# Minibinder design against TssE

The target is the type VI secretion system baseplate subunit TssE.

Target sequence: MNRAGLYELLTGRFADGRLLEEVPERQHLALSVADHIERLLNCREGALATAAGYGLPDTSLIHANQAVSREQLRSAIVRAVSAHEPRVSEVAVHDRPAAGRPFVPGFRIMCRLRGGGRLEIDGWLAEEGALRLRPRPPAAGGDGA

Starting minibinder: SKYGVTVYPPDPNSSVVADAKKGLIFQEDPDEPYIVYDFKEHEPVAEASSLEEAVEVLRELNQ

Structure prediction before any mutation:
Amino acid sequence: MNRAGLYELLTGRFADGRLLEEVPERQHLALSVADHIERLLNCREGALATAAGYGLPDTSLIHANQAVSREQLRSAIVRAVSAHEPRVSEVAVHDRPAAGRPFVPGFRIMCRLRGGGRLEIDGWLAEEGALRLRPRPPAAGGDGA
Amino acid sequence: SKYGVTVYPPDPNSSVVADAKKGLIFQEDPDEPYIVYDFKEHEPVAEASSLEEAVEVLRELNQ
């Protein structure tokens, strides 16, 4: 079942501004998960008193273009998603240059969704210190070329 | 298979070429190695030059 989460049901929209009815239903779960992961990774760990560990530690940001900092960022992403996005059953993170920006450090998040399906997300660190995520199109078989 | 490894057809929108309960295999570009990733360890645990080698590693991991 490909359902949006409570956040999308209450707001009527995905993070990119599209209404629920503007997006095919089969994509609702993956987009809702990707939107939540972006919110999760942009929350500073400790900012939510009732959700210990929600978000990323301070030390994960800003200098993510250095090798040591990139390892810390990948580890923090895996821990945050594994702990706080229950619709993802397994997650892996791999470094890569941001799409179309070879000098901007980036990463790919590879998720297995509970109930089946995969979600892959390209991400990078924006100049303001925020992480930006772009979900990739669904795997072949359902979406054509 | 009896080890639960699913191999996916090639997909230009996905770097994941196989997965199983305990790990996955990805390849970023055709001229790069296949990487076997362990979900429990949250790390790559092997590289292989062929998919068959990577799948064998993933089968062993998934036991």

All structures are predicted, and the binding outcomes are calculated from them rather than measured.

## Trial 1: F26D/H42K

Binder strand residues F26 and H42 rest on target H94 and M110 and on target V78, respectively. F26D/H42K comes out far behind the starting design in the prediction. No reliable complex emerges; placing charges against largely nonpolar surfaces may be costly at either site.

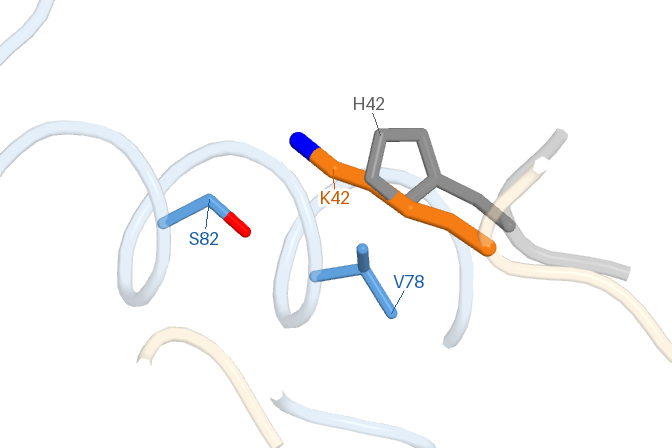
H42K overlaid on the earlier pose near target V78 and S82, with the old side chain gray, the new one orange and target residues blue. The close-ups each come from a single predicted structure, whose polar contacts are dashed; only those that persist from model to model count as bonds in the text.

## Trial 2: L24F/F26D

F26D again removes the ring lying on target H94 and M110, while L24F enlarges a strand neighbor that grazes target A92. The calculation strongly disfavors the pair. The binder has no dependable placement, and suspicion falls on the recurring aspartate, although it is never tested alone.

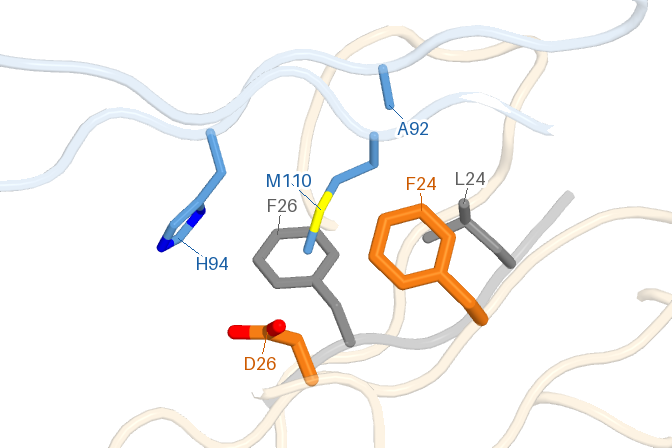
L24F/F26D beside target A92, H94 and M110.

## Trial 3: Y37W

Y37W enlarges a ring on the binder's third strand that sits against target A92. It is expected to enhance affinity greatly, and the variant becomes the incumbent. Tryptophan keeps A92, reaches target R74 and V78, and hydrogen bonds to the backbone of target V91. The broad indole and its NH donor apparently suit this junction of helix and strand, outweighing a hydrogen bond lost between binder S15 and target E120.

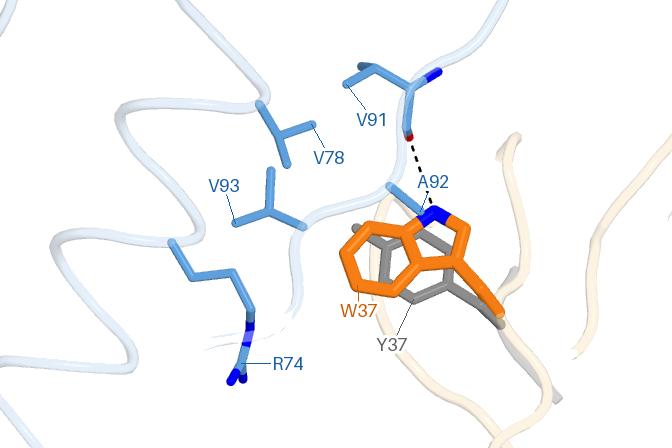
Y37W among target R74, V78, V91 and A92.

## Trial 4: L24I/E28F

In the incumbent, binder L24 leans on target A92, and loop residue E28 on target H94. L24I/E28F is predicted to be beneficial and is carried forward. I24 makes only glancing contact, but F28 spreads across target H94, R96, R108 and M110, suggesting that this patch welcomes nonpolar packing despite its charge. Elsewhere, binder S14 and S15 gain hydrogen bonds to target R118 and E120, and binder D19 gains a salt bridge with target R112. Binder N13 and F39 lose contact with target R136 and V91, respectively. Neither change can take sole credit.

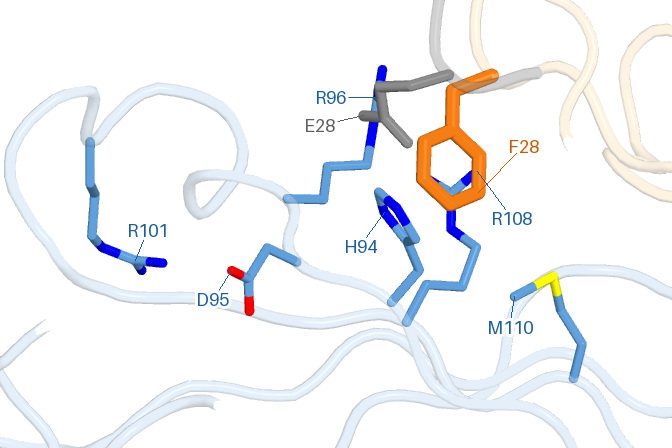
E28F with target H94, R96, R108 and M110.

## Trial 5: Y8L

Y8L replaces a binder loop tyrosine that lies against target R118 and hydrogen bonds to it. The change is predicted to weaken binding sharply. No convincing pose remains, perhaps because leucine offers the arginine neither a flat ring nor a hydroxyl.

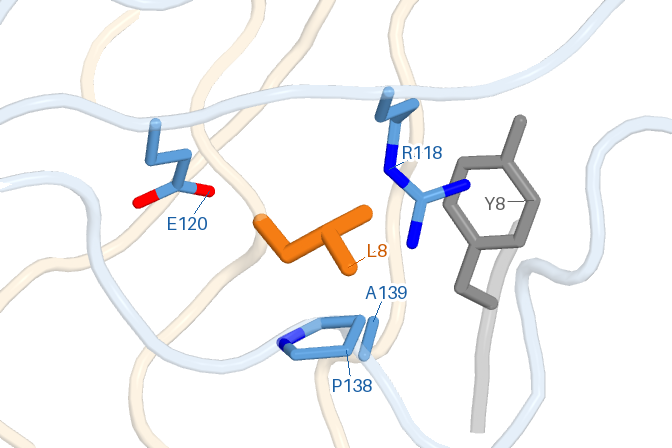
Y8L overlaid on the earlier pose near target R118 and E120.

## Trial 6: S15Y

Binder loop residue S15 hydrogen bonds to target R108 and E120, also holding E120 through its backbone. S15Y is predicted to be highly deleterious. The binder's position becomes uncertain; tyrosine probably carries its hydroxyl too far out to reproduce these bonds.

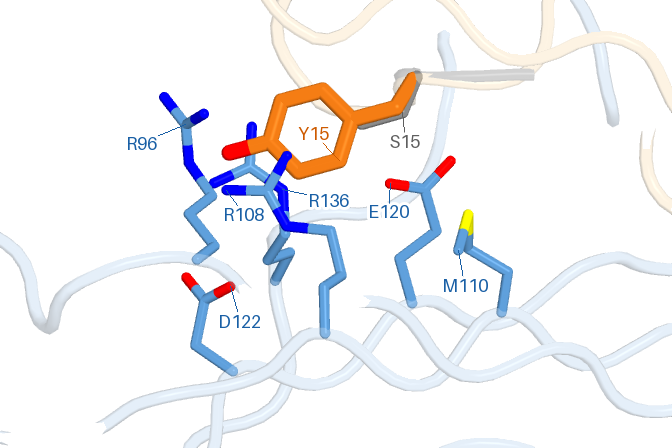
S15Y overlaid on the earlier pose near target R108 and E120.

## Trial 7: N13Q/F39L

In the binder's loops, N13 touches target P137 and bonds to the backbone of P138, while F39 covers target E90 and R112. N13Q/F39L falls far behind in the prediction. With no trustworthy complex, the effects of a longer amide and a missing ring cannot be separated.

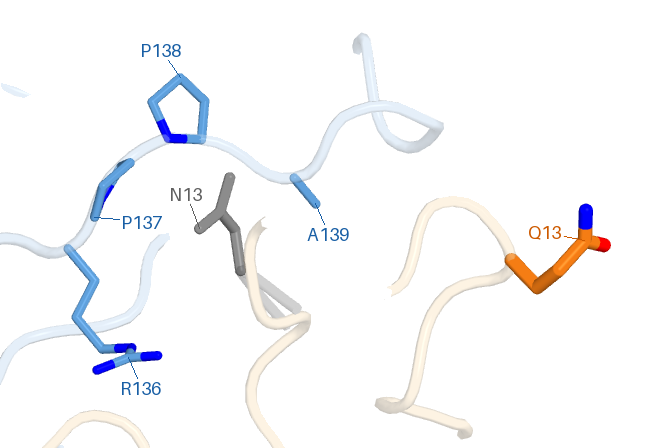
N13Q overlaid on the earlier pose near target P137 and P138.

## Trial 8: F26A/I35E

Binder F26 and I35, on adjacent strands, both contact target H94, and F26 also meets target M110. F26A/I35E is expected to reduce affinity severely. The model finds no secure arrangement, plausibly because removing the ring and adding a charge dismantles a shared hydrophobic surface.

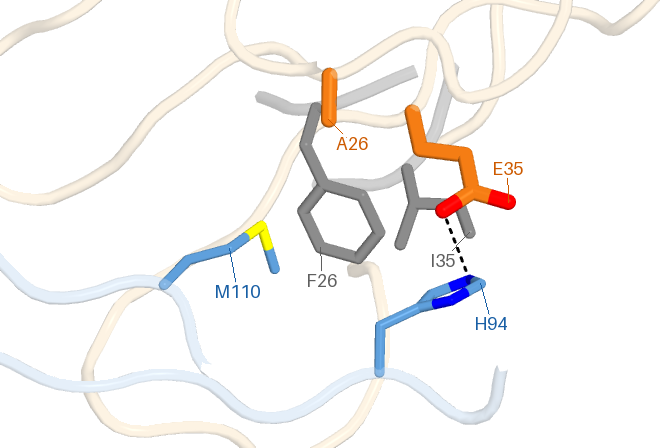
F26A/I35E facing target H94 and M110.

## Trial 9: F39H

F39H alters only the binder ring that covers target E90 and R112. It is heavily disfavored by the calculation. No clear binding mode results, suggesting that a smaller, more polar ring cannot replace phenylalanine against these long side chains.

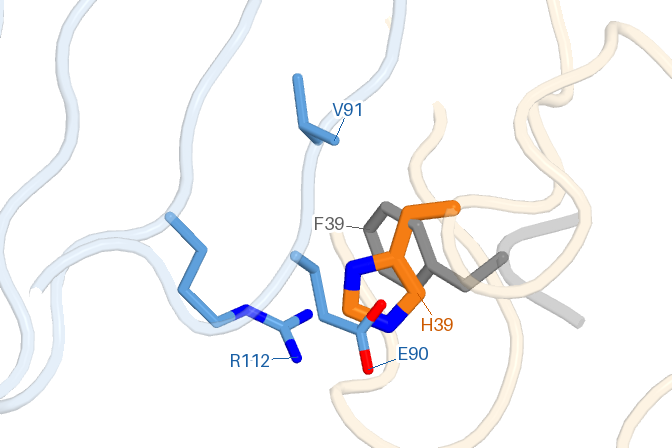
F39H overlaid on the earlier pose near target E90 and R112.

## Trial 10: N13W

N13W puts a bulky ring where the binder's asparagine meets target P137 and the P138 backbone. Predicted binding weakens greatly. The complex is left unresolved; this target loop may need a compact polar partner, which would also fit the result with the longer glutamine.

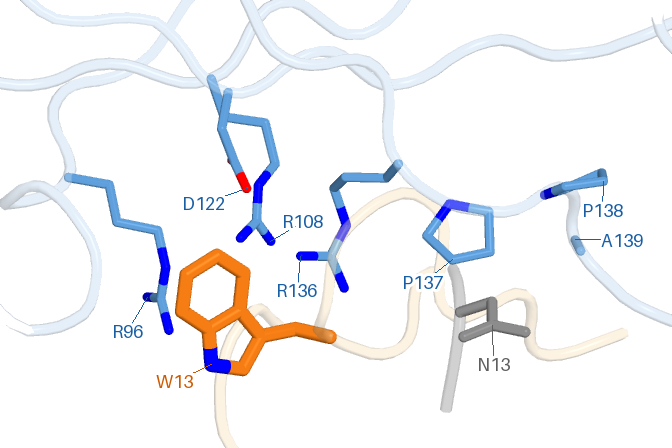
N13W overlaid on the earlier pose near target R136, P137 and P138.

## Trial 11: D19T

D19T removes the charge on the binder's first strand that pairs with target R112. The prediction puts it far behind the incumbent. Threonine only brushes target R112 and R118, and binder I35 loses its contact with target H94. Loss of the salt bridge is the likeliest cause.

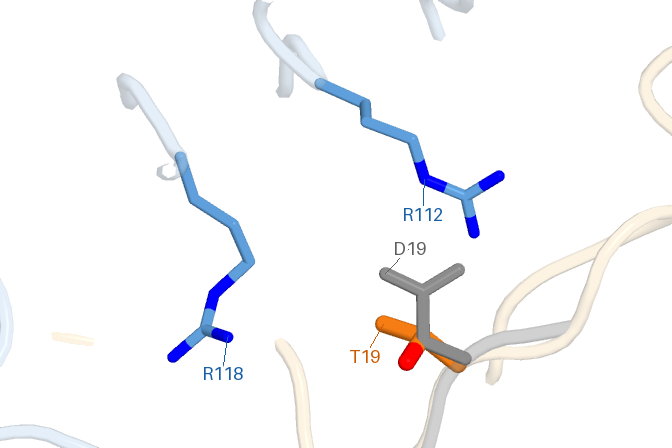
D19T beside target R112 and R118.

## Trial 12: S15P/A20I

Binder S15 hydrogen bonds to target R108 and E120, and the backbone of binder strand residue A20 bonds to target R112. S15P/A20I is predicted to be very deleterious. No credible pose is found. Proline lacks both serine's hydroxyl and its backbone NH, though crowding by isoleucine could also contribute.

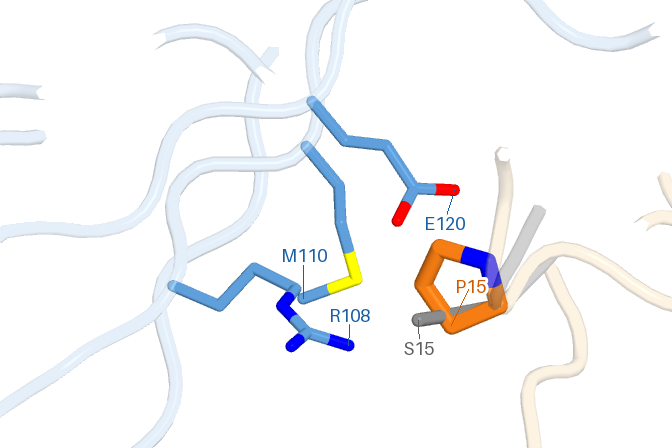
S15P overlaid on the earlier pose near target R108, M110 and E120.

## Trial 13: Y8E/D11I

Binder Y8 holds target R118, while loop residue D11 lies on target A139 and A140 and bonds to the latter's backbone. A large drop in affinity is expected for Y8E/D11I. The binder cannot be placed reliably; any attraction between glutamate and R118 seemingly fails to replace the original contacts.

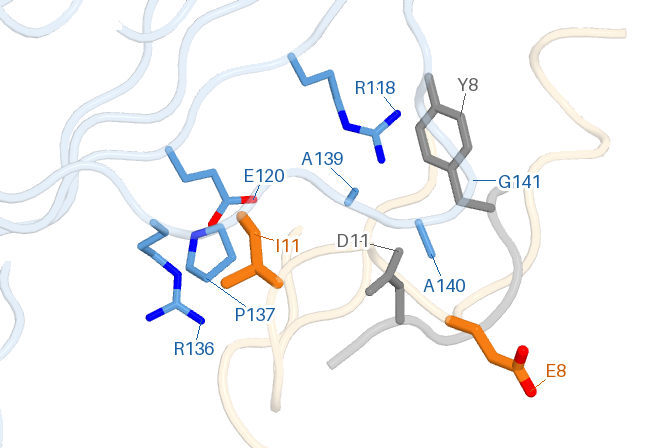
Y8E/D11I overlaid on the earlier pose near target R118, A139 and A140.

## Trial 14: D19L/K21R

Binder D19 forms the salt bridge to target R112, and loop residue K21 skims target E90 and R112. D19L/K21R comes out behind in the prediction. The binder adopts a different pose, with L19 faintly touching target L6 and L10, and R21 resting on target L48 and bonding through its backbone to target T50. As with D19T, the missing carboxylate may be responsible.

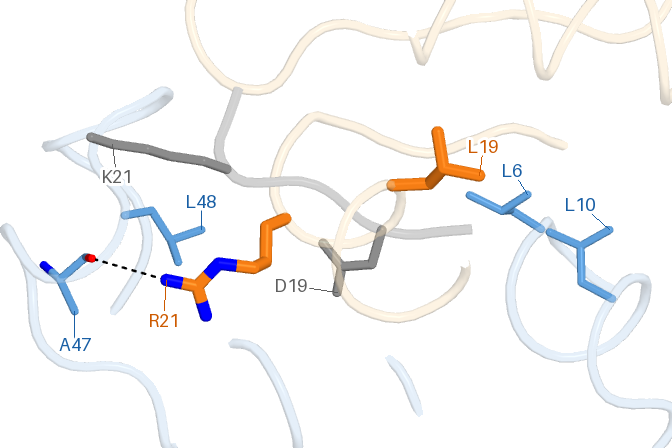
D19L/K21R near target L6, L10 and L48, with the old binder overlaid on the new pose.

## Trial 15: V16K

Binder loop residue V16 nestles against target M110 and R118, its backbone bonded to target E120. The calculation strongly disfavors V16K. It yields no settled complex, probably because lysine brings positive charge to a nonpolar contact beside an arginine.

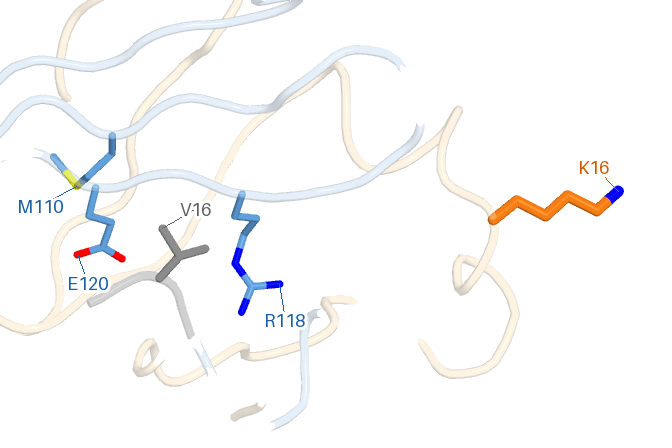
V16K overlaid on the earlier pose near target M110, R118 and E120.

## Trial 16: K21R/F28L

Binder K21 lightly touches target E90 and R112, while F28 spans target H94, R96, R108 and M110. K21R/F28L is predicted to strengthen binding and becomes the incumbent. L28 keeps the same partners, and R21 only grazes R112. Leucine may fit more comfortably, but the contacts do not explain the gain or assign it to either change.

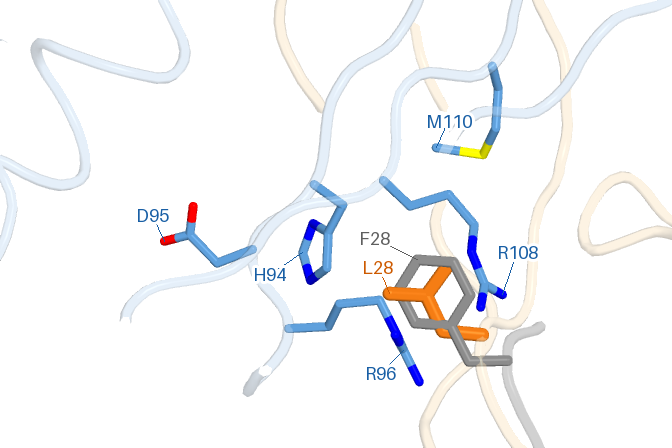
F28L among target H94, R96, R108 and M110.

## Trial 17: R21E/E43K

R21E/E43K reverses two binder charges: R21 skims target R112, and E43, on the fourth strand, pairs with target R74 close to target E71. The result is predicted to be neutral, so the incumbent stays. E21 remains marginal and K43 has no lasting contact. Losing the salt bridge may be offset by relieving repulsion from E71.

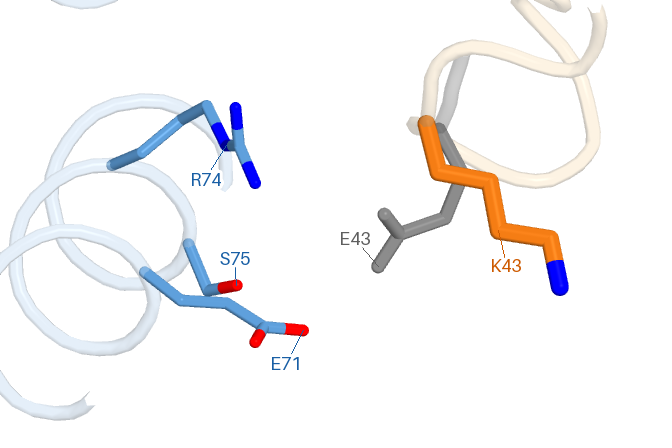
E43K with target E71, R74 and S75.

## Trial 18: F26I/E43Q

F26I/E43Q replaces the binder's ring on target H94 and M110 and neutralizes its partner for target R74. Expected affinity falls steeply. No reliable pose survives. Since position 43 tolerates lysine in the preceding pair, loss of the ring is the likelier cause.

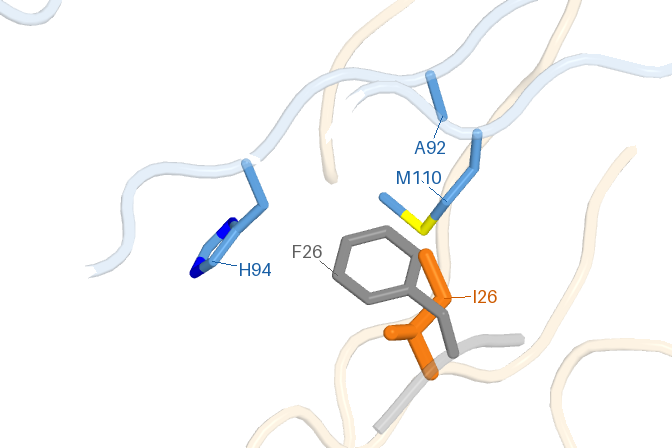
F26I overlaid on the earlier pose near target A92, H94 and M110.

## Trial 19: F39E

F39E puts an acid where the binder's ring lies over target E90 and R112. It trails the incumbent by a wide margin in the prediction. The binding mode is undefined. Repulsion from E90 is possible, but lost phenyl packing would also account for the leucine and histidine variants.

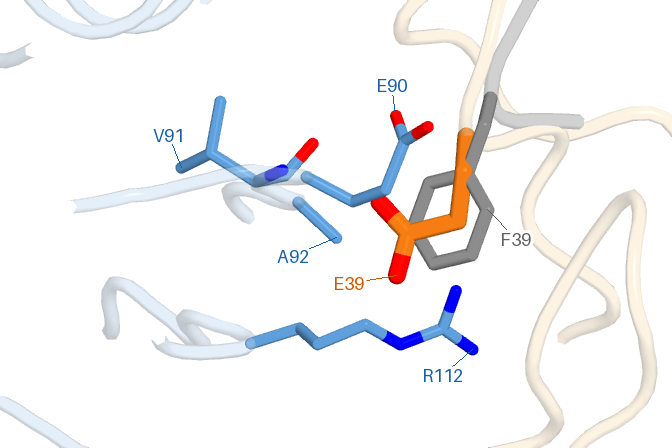
F39E overlaid on the earlier pose near target E90, V91 and R112.

## The resulting design

The best design comes from trial 16. It carries K21R/L24I/E28L/Y37W relative to the start and comes out far ahead of it in the prediction, with a confidently modelled interface.

Final sequence: SKYGVTVYPPDPNSSVVADARKGIIFQLDPDEPYIVWDFKEHEPVAEASSLEEAVEVLRELNQ

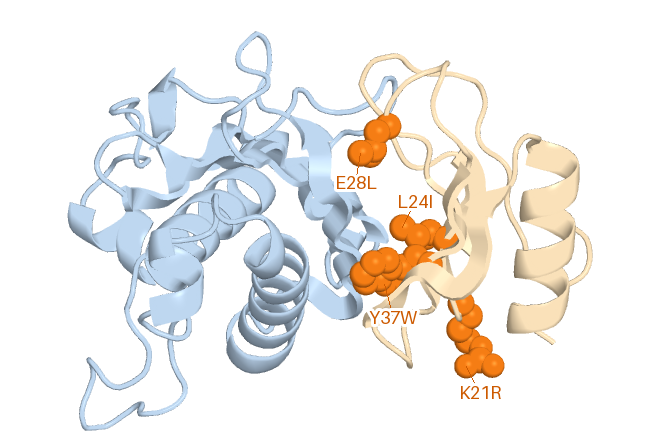
The whole final complex, with the target pale blue, the binder pale orange and side chains that differ from the start as orange spheres.

## What TssE wants from a binder

The predictions favor hydrophobic coverage of the target's strands. The clearest gain is tryptophan at binder position 37, which spans target V78 and A92 and bonds to the V91 backbone. Phenylalanine is preferred at binder position 26, over target H94 and M110, and at 39, over target E90 and R112. Binder position 28 accepts phenylalanine or leucine against target H94, R96, R108 and M110, with leucine in the best combination.

Around this core, the calculation favors keeping binder Y8 on target R118, a compact N13 by target P137, a small hydroxyl at S15 for target R108 and E120, a nonpolar V16 on target M110, and an acidic D19 for target R112. Binder positions 21 and 43 appear more permissive, although the evidence comes from paired changes.

The predictions argue against charges at binder positions 16, 26 and 39, smaller replacements for the rings at 8, 26 and 39, bulk at 13 or 15, and loss of the acid at 19.